Mutational analysis of a nanobody against a DUF6884 domain-containing protein

The binder covers a helical stretch of alanines and glutamates on the target, together with the loop that follows it and the nearby amino terminus. The target is a bacterial DUF6884 domain-containing protein, or possibly one domain of it, and the binder is a nanobody. Nothing here was measured in the laboratory: all structures and effects on binding are computed.

Target sequence: MSERVLFVSCVGKKRARACPAKDIYESAWFLKARVFAERTGLPWYILSAEHGLLHPDTVIAPYEKTLNTMGVRDRRAWAERVAAEIAAELPVLKHATILAGDRYRDFLTPMLQAQGVQVDVPMQGLRIGEQLRWLDRHH

Starting nanobody: QVQLVESGGGLVQAEGSLRLSCLVSGDISNAIAEGWYRQAPGKQREFVARINFRGNTAYADSVRGRFTISKDNSKKTLYLQMGSLQPEDTAVYYCRLNGAKSYWGQGTQVTVSS

Computed backbone of the complex, before any changes:
């Protein structure tokens, strides 16, 4: 069981049919982030607005929910749920790399740090075009 | 409220086997995972095994292949089957239920003699 993992969030259009979670997101950003995550050889998980902590091989149906339309209370509650799921599912986790926007990581990051997890955000502060370029250079 | 009661600990010879049980009572509808942890004298408590709400299992590297976690939902009981026991497996074993809150049992002593 790995002490190091990656977490990837995604927003935007999804495929119309149920499929493994890693295959349902259609954005260029997600496709590049998936390639990056898979090339590390580390386990990686999706941070889903609907499903919380989501294994990339889990078959899911398309959904519309996004943190982008949630208020502060709902985003905090989502982060509490995800932090609890991470602690339960990944009990030996010591280091997490997060590829996610501010709304997905702002409440979650300090909650993971409170669990003793070191959190790295390699694209922090980058605009979307810079993030796409970063993902292209590091695969 | 949730209560966890471990049983099945004791003294066993090296290479022996032991099965721990954890009886779970209370409302567990929000449980994410159930697991076993252990603490040897003078050491920090460490993860042993967990089974999540979908039935997927995970093990610490030190016990993989020797220990098996399982549950019987009809009996509300979590099990840890321990095989090929060695003296370094000597510890107090705790069951844990993880959900919105985390709950622990009182612990059961396992002692493996040479």
């Amino acid at each position: 069981m790995s002490e190091r993992v990656l977490f990837v969030s995604c927003v935007g259009k999804k495929r119309a049919r149920a499929c493994p979670a890693k295959d349902i997101y259609e954005s260029a950003w997600f496709l590049k982030a998936r390639v990056f995550a898979e090339r590390t050889g580390l386990p990686w998980y999706i941070l889903s607005a609907e499903h919380g902590l989501l294994h990339p091989d889990t078959v899911i149906a398309p959904y519309e929910k996004t943190l982008n339309t949630m208020g502060v209370r709902d985003r905090r509650a989502w982060a509490e749920r995800v932090a609890a799921e991470i602690a339960a599912e990944l009990p030996v986790l010591k280091h997490a790399t997060i590829l996610a926007g501010d709304r997905y990581r702002d409440f979650l990051t300090p909650m993971l740090q409170a669990q003793g997890v070191q959190v790295d955000v390699p694209m922090q502060g980058l605009r979307i075009g810079e993030q796409l370029r970063w993902l292209d250079r590091h695969h | 409220q949730v209560q966890l009661v471990e049983s099945g600990g004791g003294l066993v010879q090296a290479e022996g086997s032991l099965r721990l049980s954890c009886l779970v009572s209370g409302d567990i509808s929000n449980a994410i995972a159930e697991g076993w942890y252990r603490q040897a004298p003078g050491k920090q408590r460490e993860f042993v095994a967990r089974i999540n709400f979908r039935g997927n299992t995970a093990y610490a590297d030190s016990v993989r292949g020797r220990f098996t976690i399982s549950k019987d939902n009809s009996k509300k009981t979590l099990y840890l089957q321990m095989g090929s026991l060695q003296p370094e497996d000597t510890a107090v074993y705790y069951c844990r239920l993880n959900g919105a809150k985390s709950y622990w049992g009182q612990g059961t002593q396992v002692t493996v003699s040479s």

Residues are numbered sequentially along each chain, without an antibody numbering scheme. Each step mutates the best design so far, called the incumbent, and every mutated residue belongs to the binder.

1. The first step puts leucine in place of Ile32 in CDR1, which has no assignable contacts because the starting design lacks a reliable pose. Predicted binding is improved, and the variant becomes the incumbent. Leu32 rests against target Ala84, Glu85 and Ala88. Leucine branches farther from the backbone than isoleucine, which may let it fit better over the small alanines.

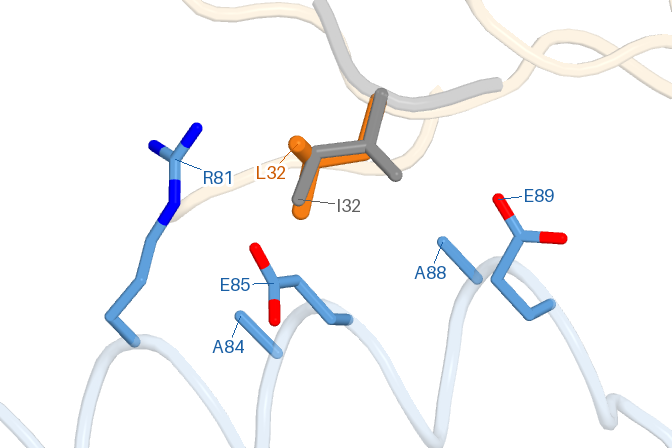
Leucine in place of Ile32 beside target Arg81, Ala84, Glu85, Ala88 and Glu89, with the old side chain gray, the new one orange and target residues blue. These views use one predicted model apiece and draw its polar contacts as dashes; the text counts only contacts that most of the models share.

2. Asparagine in place of Arg54 (CDR2) is combined with arginine in place of Gly99 (CDR3). Arg54 has no steady partner, while Gly99 grazes target Ala84. The pair is computed to be strongly unfavorable. No dependable pose remains, and this step alone cannot separate the two effects.

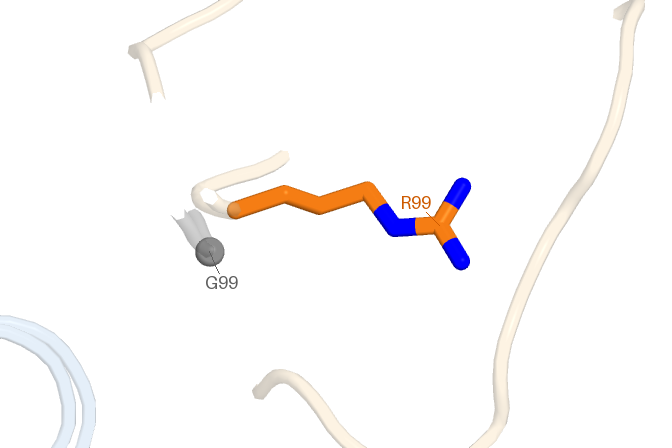
Arginine in place of Gly99, overlaid on the earlier pose, with no target residue near enough to draw.

3. Arginine in place of Gly99, at the fringe of target Ala84, is now tested alone. Predicted binding is greatly reduced. The nanobody again cannot be placed reliably, so this mutation suffices for the loss. A long, charged side chain may be incompatible with the bound shape of CDR3.

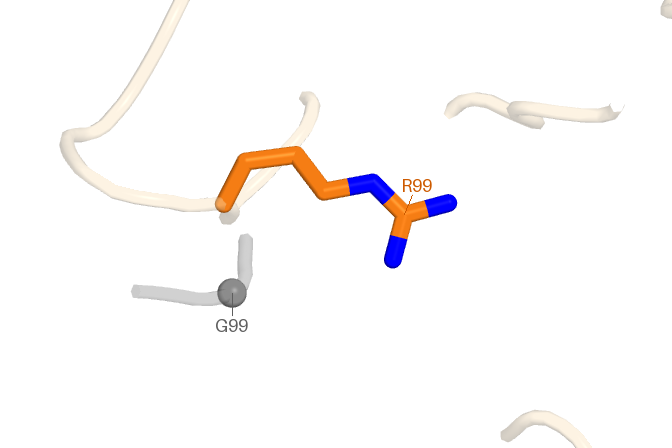
Arginine in place of Gly99 on the earlier pose, with no target residue within drawing range.

4. This step puts asparagine in place of Arg50 in CDR2. The arginine lies against target Glu89, forming a salt bridge with its side chain and a hydrogen bond to its backbone. The variant is a far poorer predicted binder. It has no settled pose, suggesting that this incumbent depends on the arginine as an anchor.

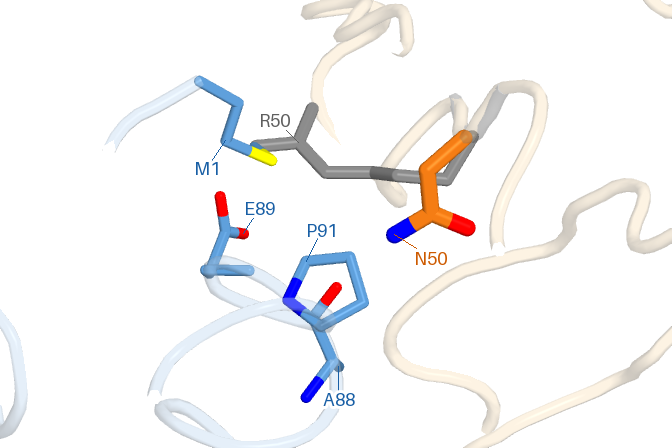
Asparagine in place of Arg50, overlaid on the earlier pose near target Met1, Ala88, Glu89 and Pro91.

5. Threonine is introduced in place of Gly99, which only brushes target Ala84. The mutation is computed to be favorable and is carried forward. Thr99 touches that alanine just as lightly, and binder Asp61 loses a hydrogen bond to the backbone of target Met1, so contacts do not explain the gain. Threonine may stiffen the loop without the bulk or charge of arginine.

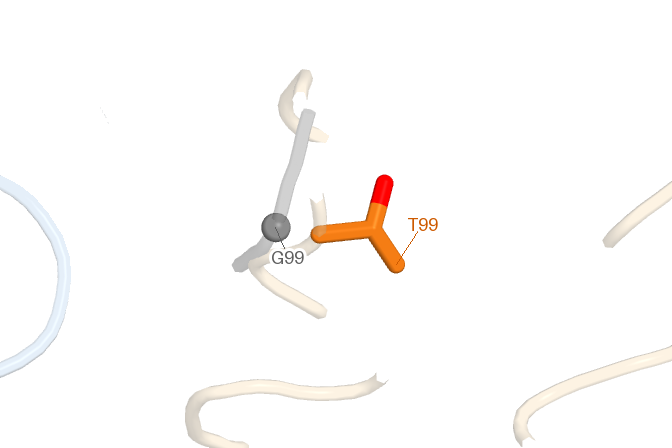
Threonine in place of Gly99, with no target residue close enough to show.

6. Asparagines are put in place of both Leu32, which covers target Ala84, Glu85 and Ala88, and Arg50, which engages target Glu89. Together they are predicted to destabilize the complex severely. No reliable pose is found. Since the mutation at position 50 already does this alone, the effect of Asn32 remains unknown.

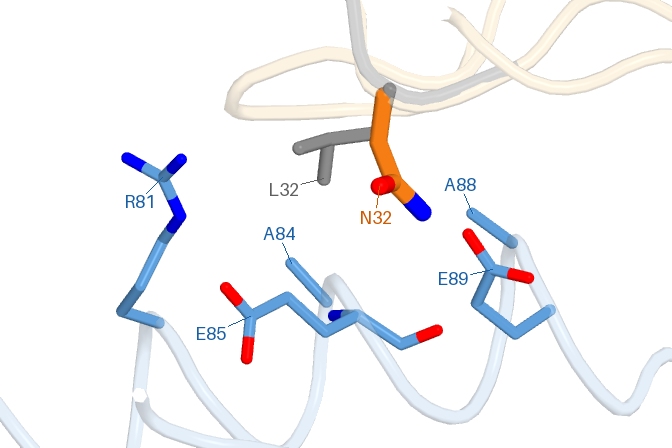
Asparagine in place of Leu32, overlaid on the earlier pose by target Arg81, Ala84, Glu85, Ala88 and Glu89.

7. Next comes isoleucine in place of Asn98, a CDR3 residue lying against target Ala88. The result is a better predicted binder and the new incumbent. Ile98 spans target Ala84, Ala87 and Ala88, whose methyl groups probably suit a hydrocarbon better than an amide. Binder Arg50 gains a hydrogen bond to the backbone of target Ala88, while binder Leu32, Phe47 and Arg50 lose their packing against target Ala88, Met1 and Glu89, respectively.

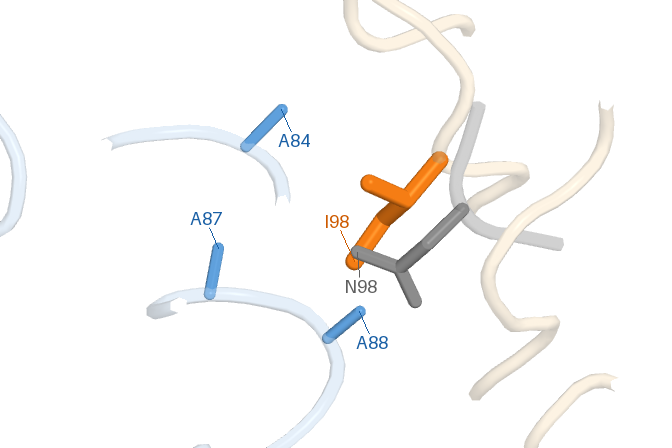
Isoleucine in place of Asn98, with target Ala84, Ala87 and Ala88.

8. Isoleucine in place of Ala58 (CDR2) accompanies valine in place of Arg96 (CDR3). Ala58 sits against target Met1, and Arg96 just reaches target Ala87. Predicted binding is sharply reduced. The pose becomes uncertain, perhaps through crowding at position 58 or loss of charge at 96, although neither is tested separately.

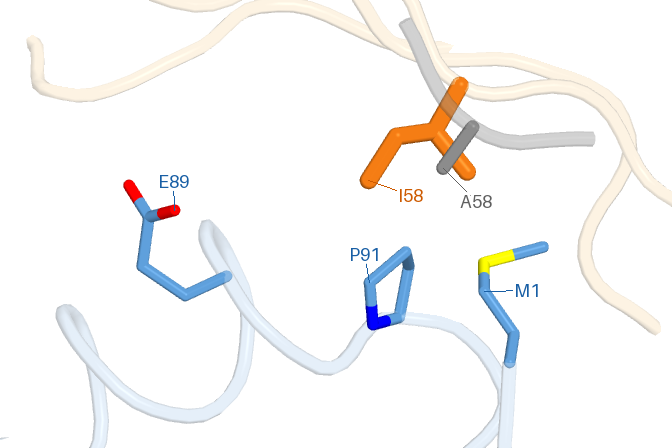
Isoleucine in place of Ala58, with target Met1, Glu89 and Pro91.

9. This step pairs threonine in place of Ile28 (CDR1) with serine in place of Phe53 (CDR2). Ile28 makes no persistent contact, and Phe53 skims target Glu89. The combination is predicted to stabilize the complex, and both mutations are retained. Neither new residue steadily touches the target, so any benefit is probably indirect, perhaps through loop shape, and cannot be assigned to either one.

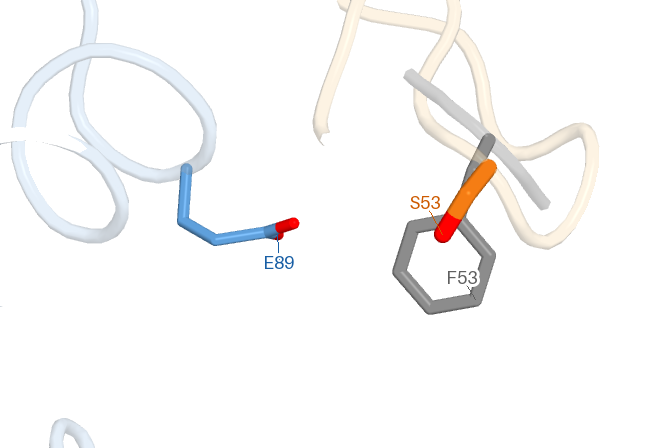
Serine in place of Phe53, with target Glu89.

10. Lysine is put in place of Arg54, which by now forms a salt bridge with target Glu89. Predicted binding is essentially unchanged, and the incumbent stands. Lys54 has no lasting contact, which suggests that this bridge contributes little.

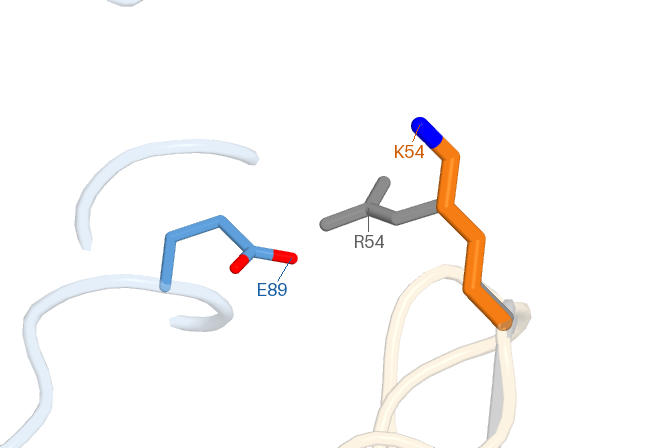
Lysine in place of Arg54, with target Glu89.

11. Leucine in place of Ala33 (CDR1) comes with proline in place of Ala100 (CDR3). Ala33 abuts target Ala88, while Ala100 lightly touches target Glu80 and Ala84. The variant is a much poorer predicted binder. It lacks a trustworthy pose; leucine may overfill a tight space, proline may distort CDR3, or both.

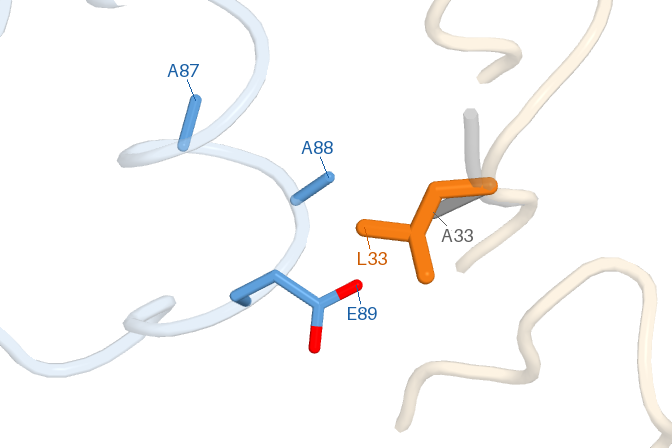
Leucine in place of Ala33, overlaid on the earlier pose near target Ala87, Ala88 and Glu89.

12. Valine is tested in place of Ala31, a CDR1 residue without a steady target contact. The mutation is computed to be about neutral and is not kept. Val31 also finds no partner, consistent with a position outside the interface.

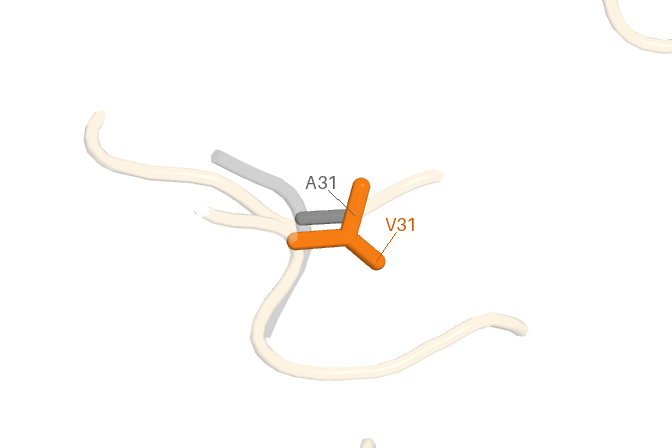
Valine in place of Ala31, with no target residue near enough to appear.

13. Arginine goes in place of Ala100, which borders target Glu80 and Ala84. Predicted binding is about the same, so alanine stays. Arg100 makes the same marginal contacts and no salt bridge; merely placing a positive charge near a glutamate appears insufficient.

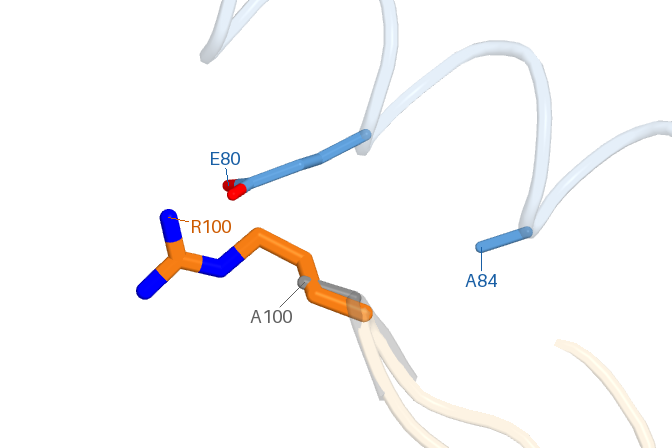
Arginine in place of Ala100, with target Glu80 and Ala84.

14. Methionine is put in place of Ile98, which lies across target Ala84, Ala87 and Ala88. The mutation is computed to be unfavorable, and isoleucine is retained. Met98 packs against only the last of these alanines, although binder Leu32 and Arg50 regain packing with target Ala88 and Glu89, respectively. A compact, branched shape seems to matter here as well as hydrophobicity.

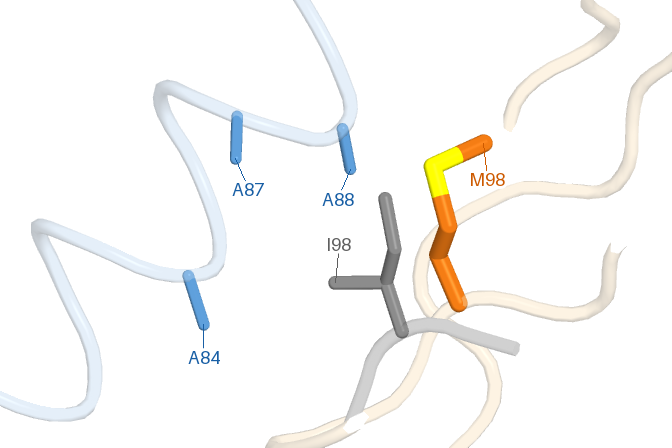
Methionine in place of Ile98, with target Ala84, Ala87 and Ala88.

15. Asparagine in place of Arg50 is combined with isoleucine in place of Thr57, both in CDR2. Arg50 hydrogen-bonds to the backbone of target Ala88 and Glu89, forms a salt bridge with the latter and rests on target Pro91; Thr57 has no steady contact. Predicted binding is improved, and both mutations enter the incumbent. Asn50 keeps only the bond to target Ala88 and the packing against target Pro91. Ile57 makes no consistent contact, and binder Asp61 now lies near the like-charged target Glu3. These contacts do not explain the gain. Given step 4, either Ile57 or the mutations adopted since then may make the arginine dispensable.

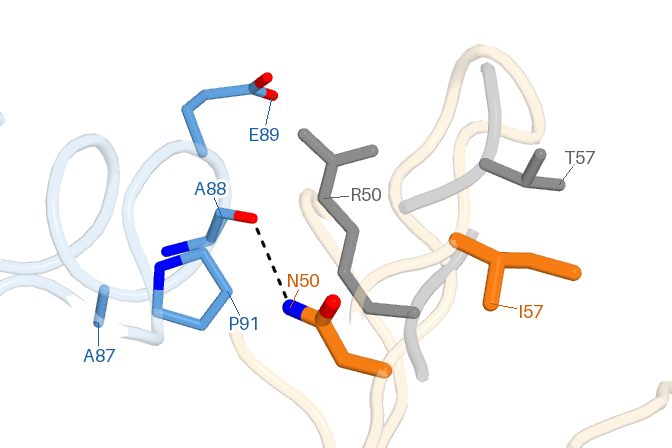
Asparagine in place of Arg50 and isoleucine in place of Thr57, with target Ala87, Ala88, Glu89 and Pro91.

16. Proline is introduced in place of Ala33, which packs against target Ala88. It is predicted to destabilize the complex greatly. No reliable pose survives, possibly because the ring adds bulk, restricts the backbone and removes an amide hydrogen at a close contact.

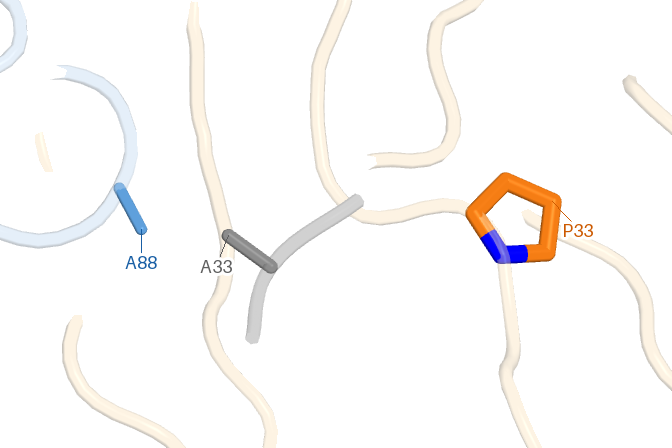
Proline in place of Ala33, overlaid on the earlier pose beside target Ala88.

17. Serine in place of Tyr59 (CDR2) is paired with lysine in place of Arg96. The original residues make glancing contact with target Val92 and Ala87, respectively. The pair is computed to be highly unfavorable. Neither replacement holds a target contact, but such small losses hardly explain the effect. One or both original residues may support the nanobody's own structure.

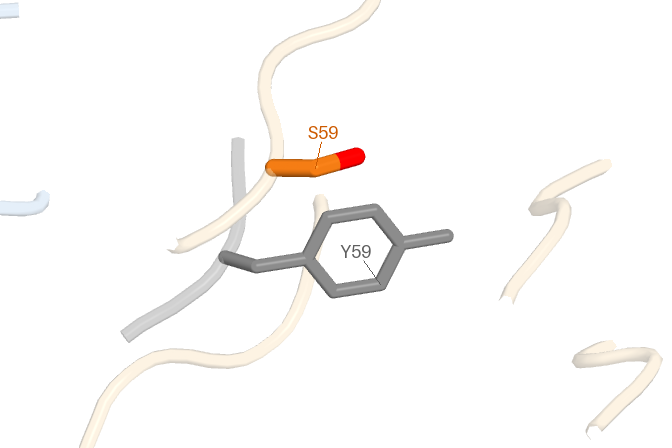
Serine in place of Tyr59, with no target residue close enough to draw.

The best design is that of step 15, carrying Thr28, Leu32, Asn50, Ser53, Ile57, Ile98 and Thr99. It is a far better predicted binder than the start, and its interface is modelled with confidence.

Final nanobody: QVQLVESGGGLVQAEGSLRLSCLVSGDTSNALAEGWYRQAPGKQREFVANINSRGNIAYADSVRGRFTISKDNSKKTLYLQMGSLQPEDTAVYYCRLITAKSYWGQGTQVTVSS

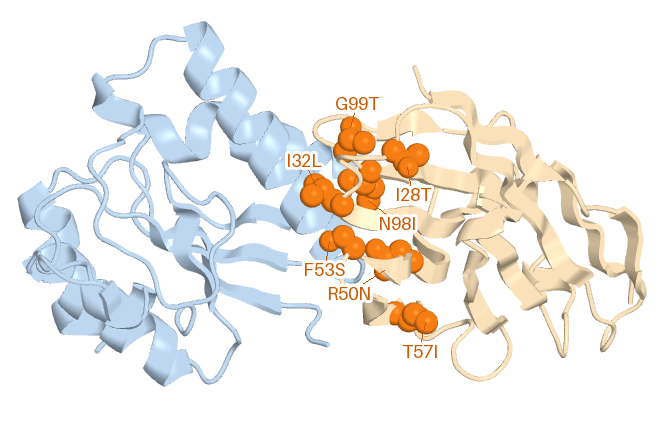
The final complex, with the target pale blue, the binder pale orange and side chains that differ from the start as orange spheres.

The predictions favor a binder that covers the target's helical alanines with well-fitted aliphatic side chains: leucine at 32 against target Ala84 and Glu85, isoleucine at 98 across target Ala84, Ala87 and Ala88, and a small alanine at 33 against target Ala88. Beside the helix, binder Phe47 covers target Pro91 and Val92, and binder Ala58 meets target Met1.

CDR2 supplies the polar contacts, with Asn50 bonding to the backbone of target Ala88, and binder Asn52 and Arg54 engaging target Glu89. The salt bridge from position 54 appears dispensable, whereas the need for arginine at 50 depends on the rest of the binder. The predictions favor threonine at 99 and disfavor arginine there, methionine at 98 and proline at 33. On the weaker evidence of paired mutations, they also favor avoiding bulk at 33 and 58 and preserving the binder's Tyr59 and Arg96.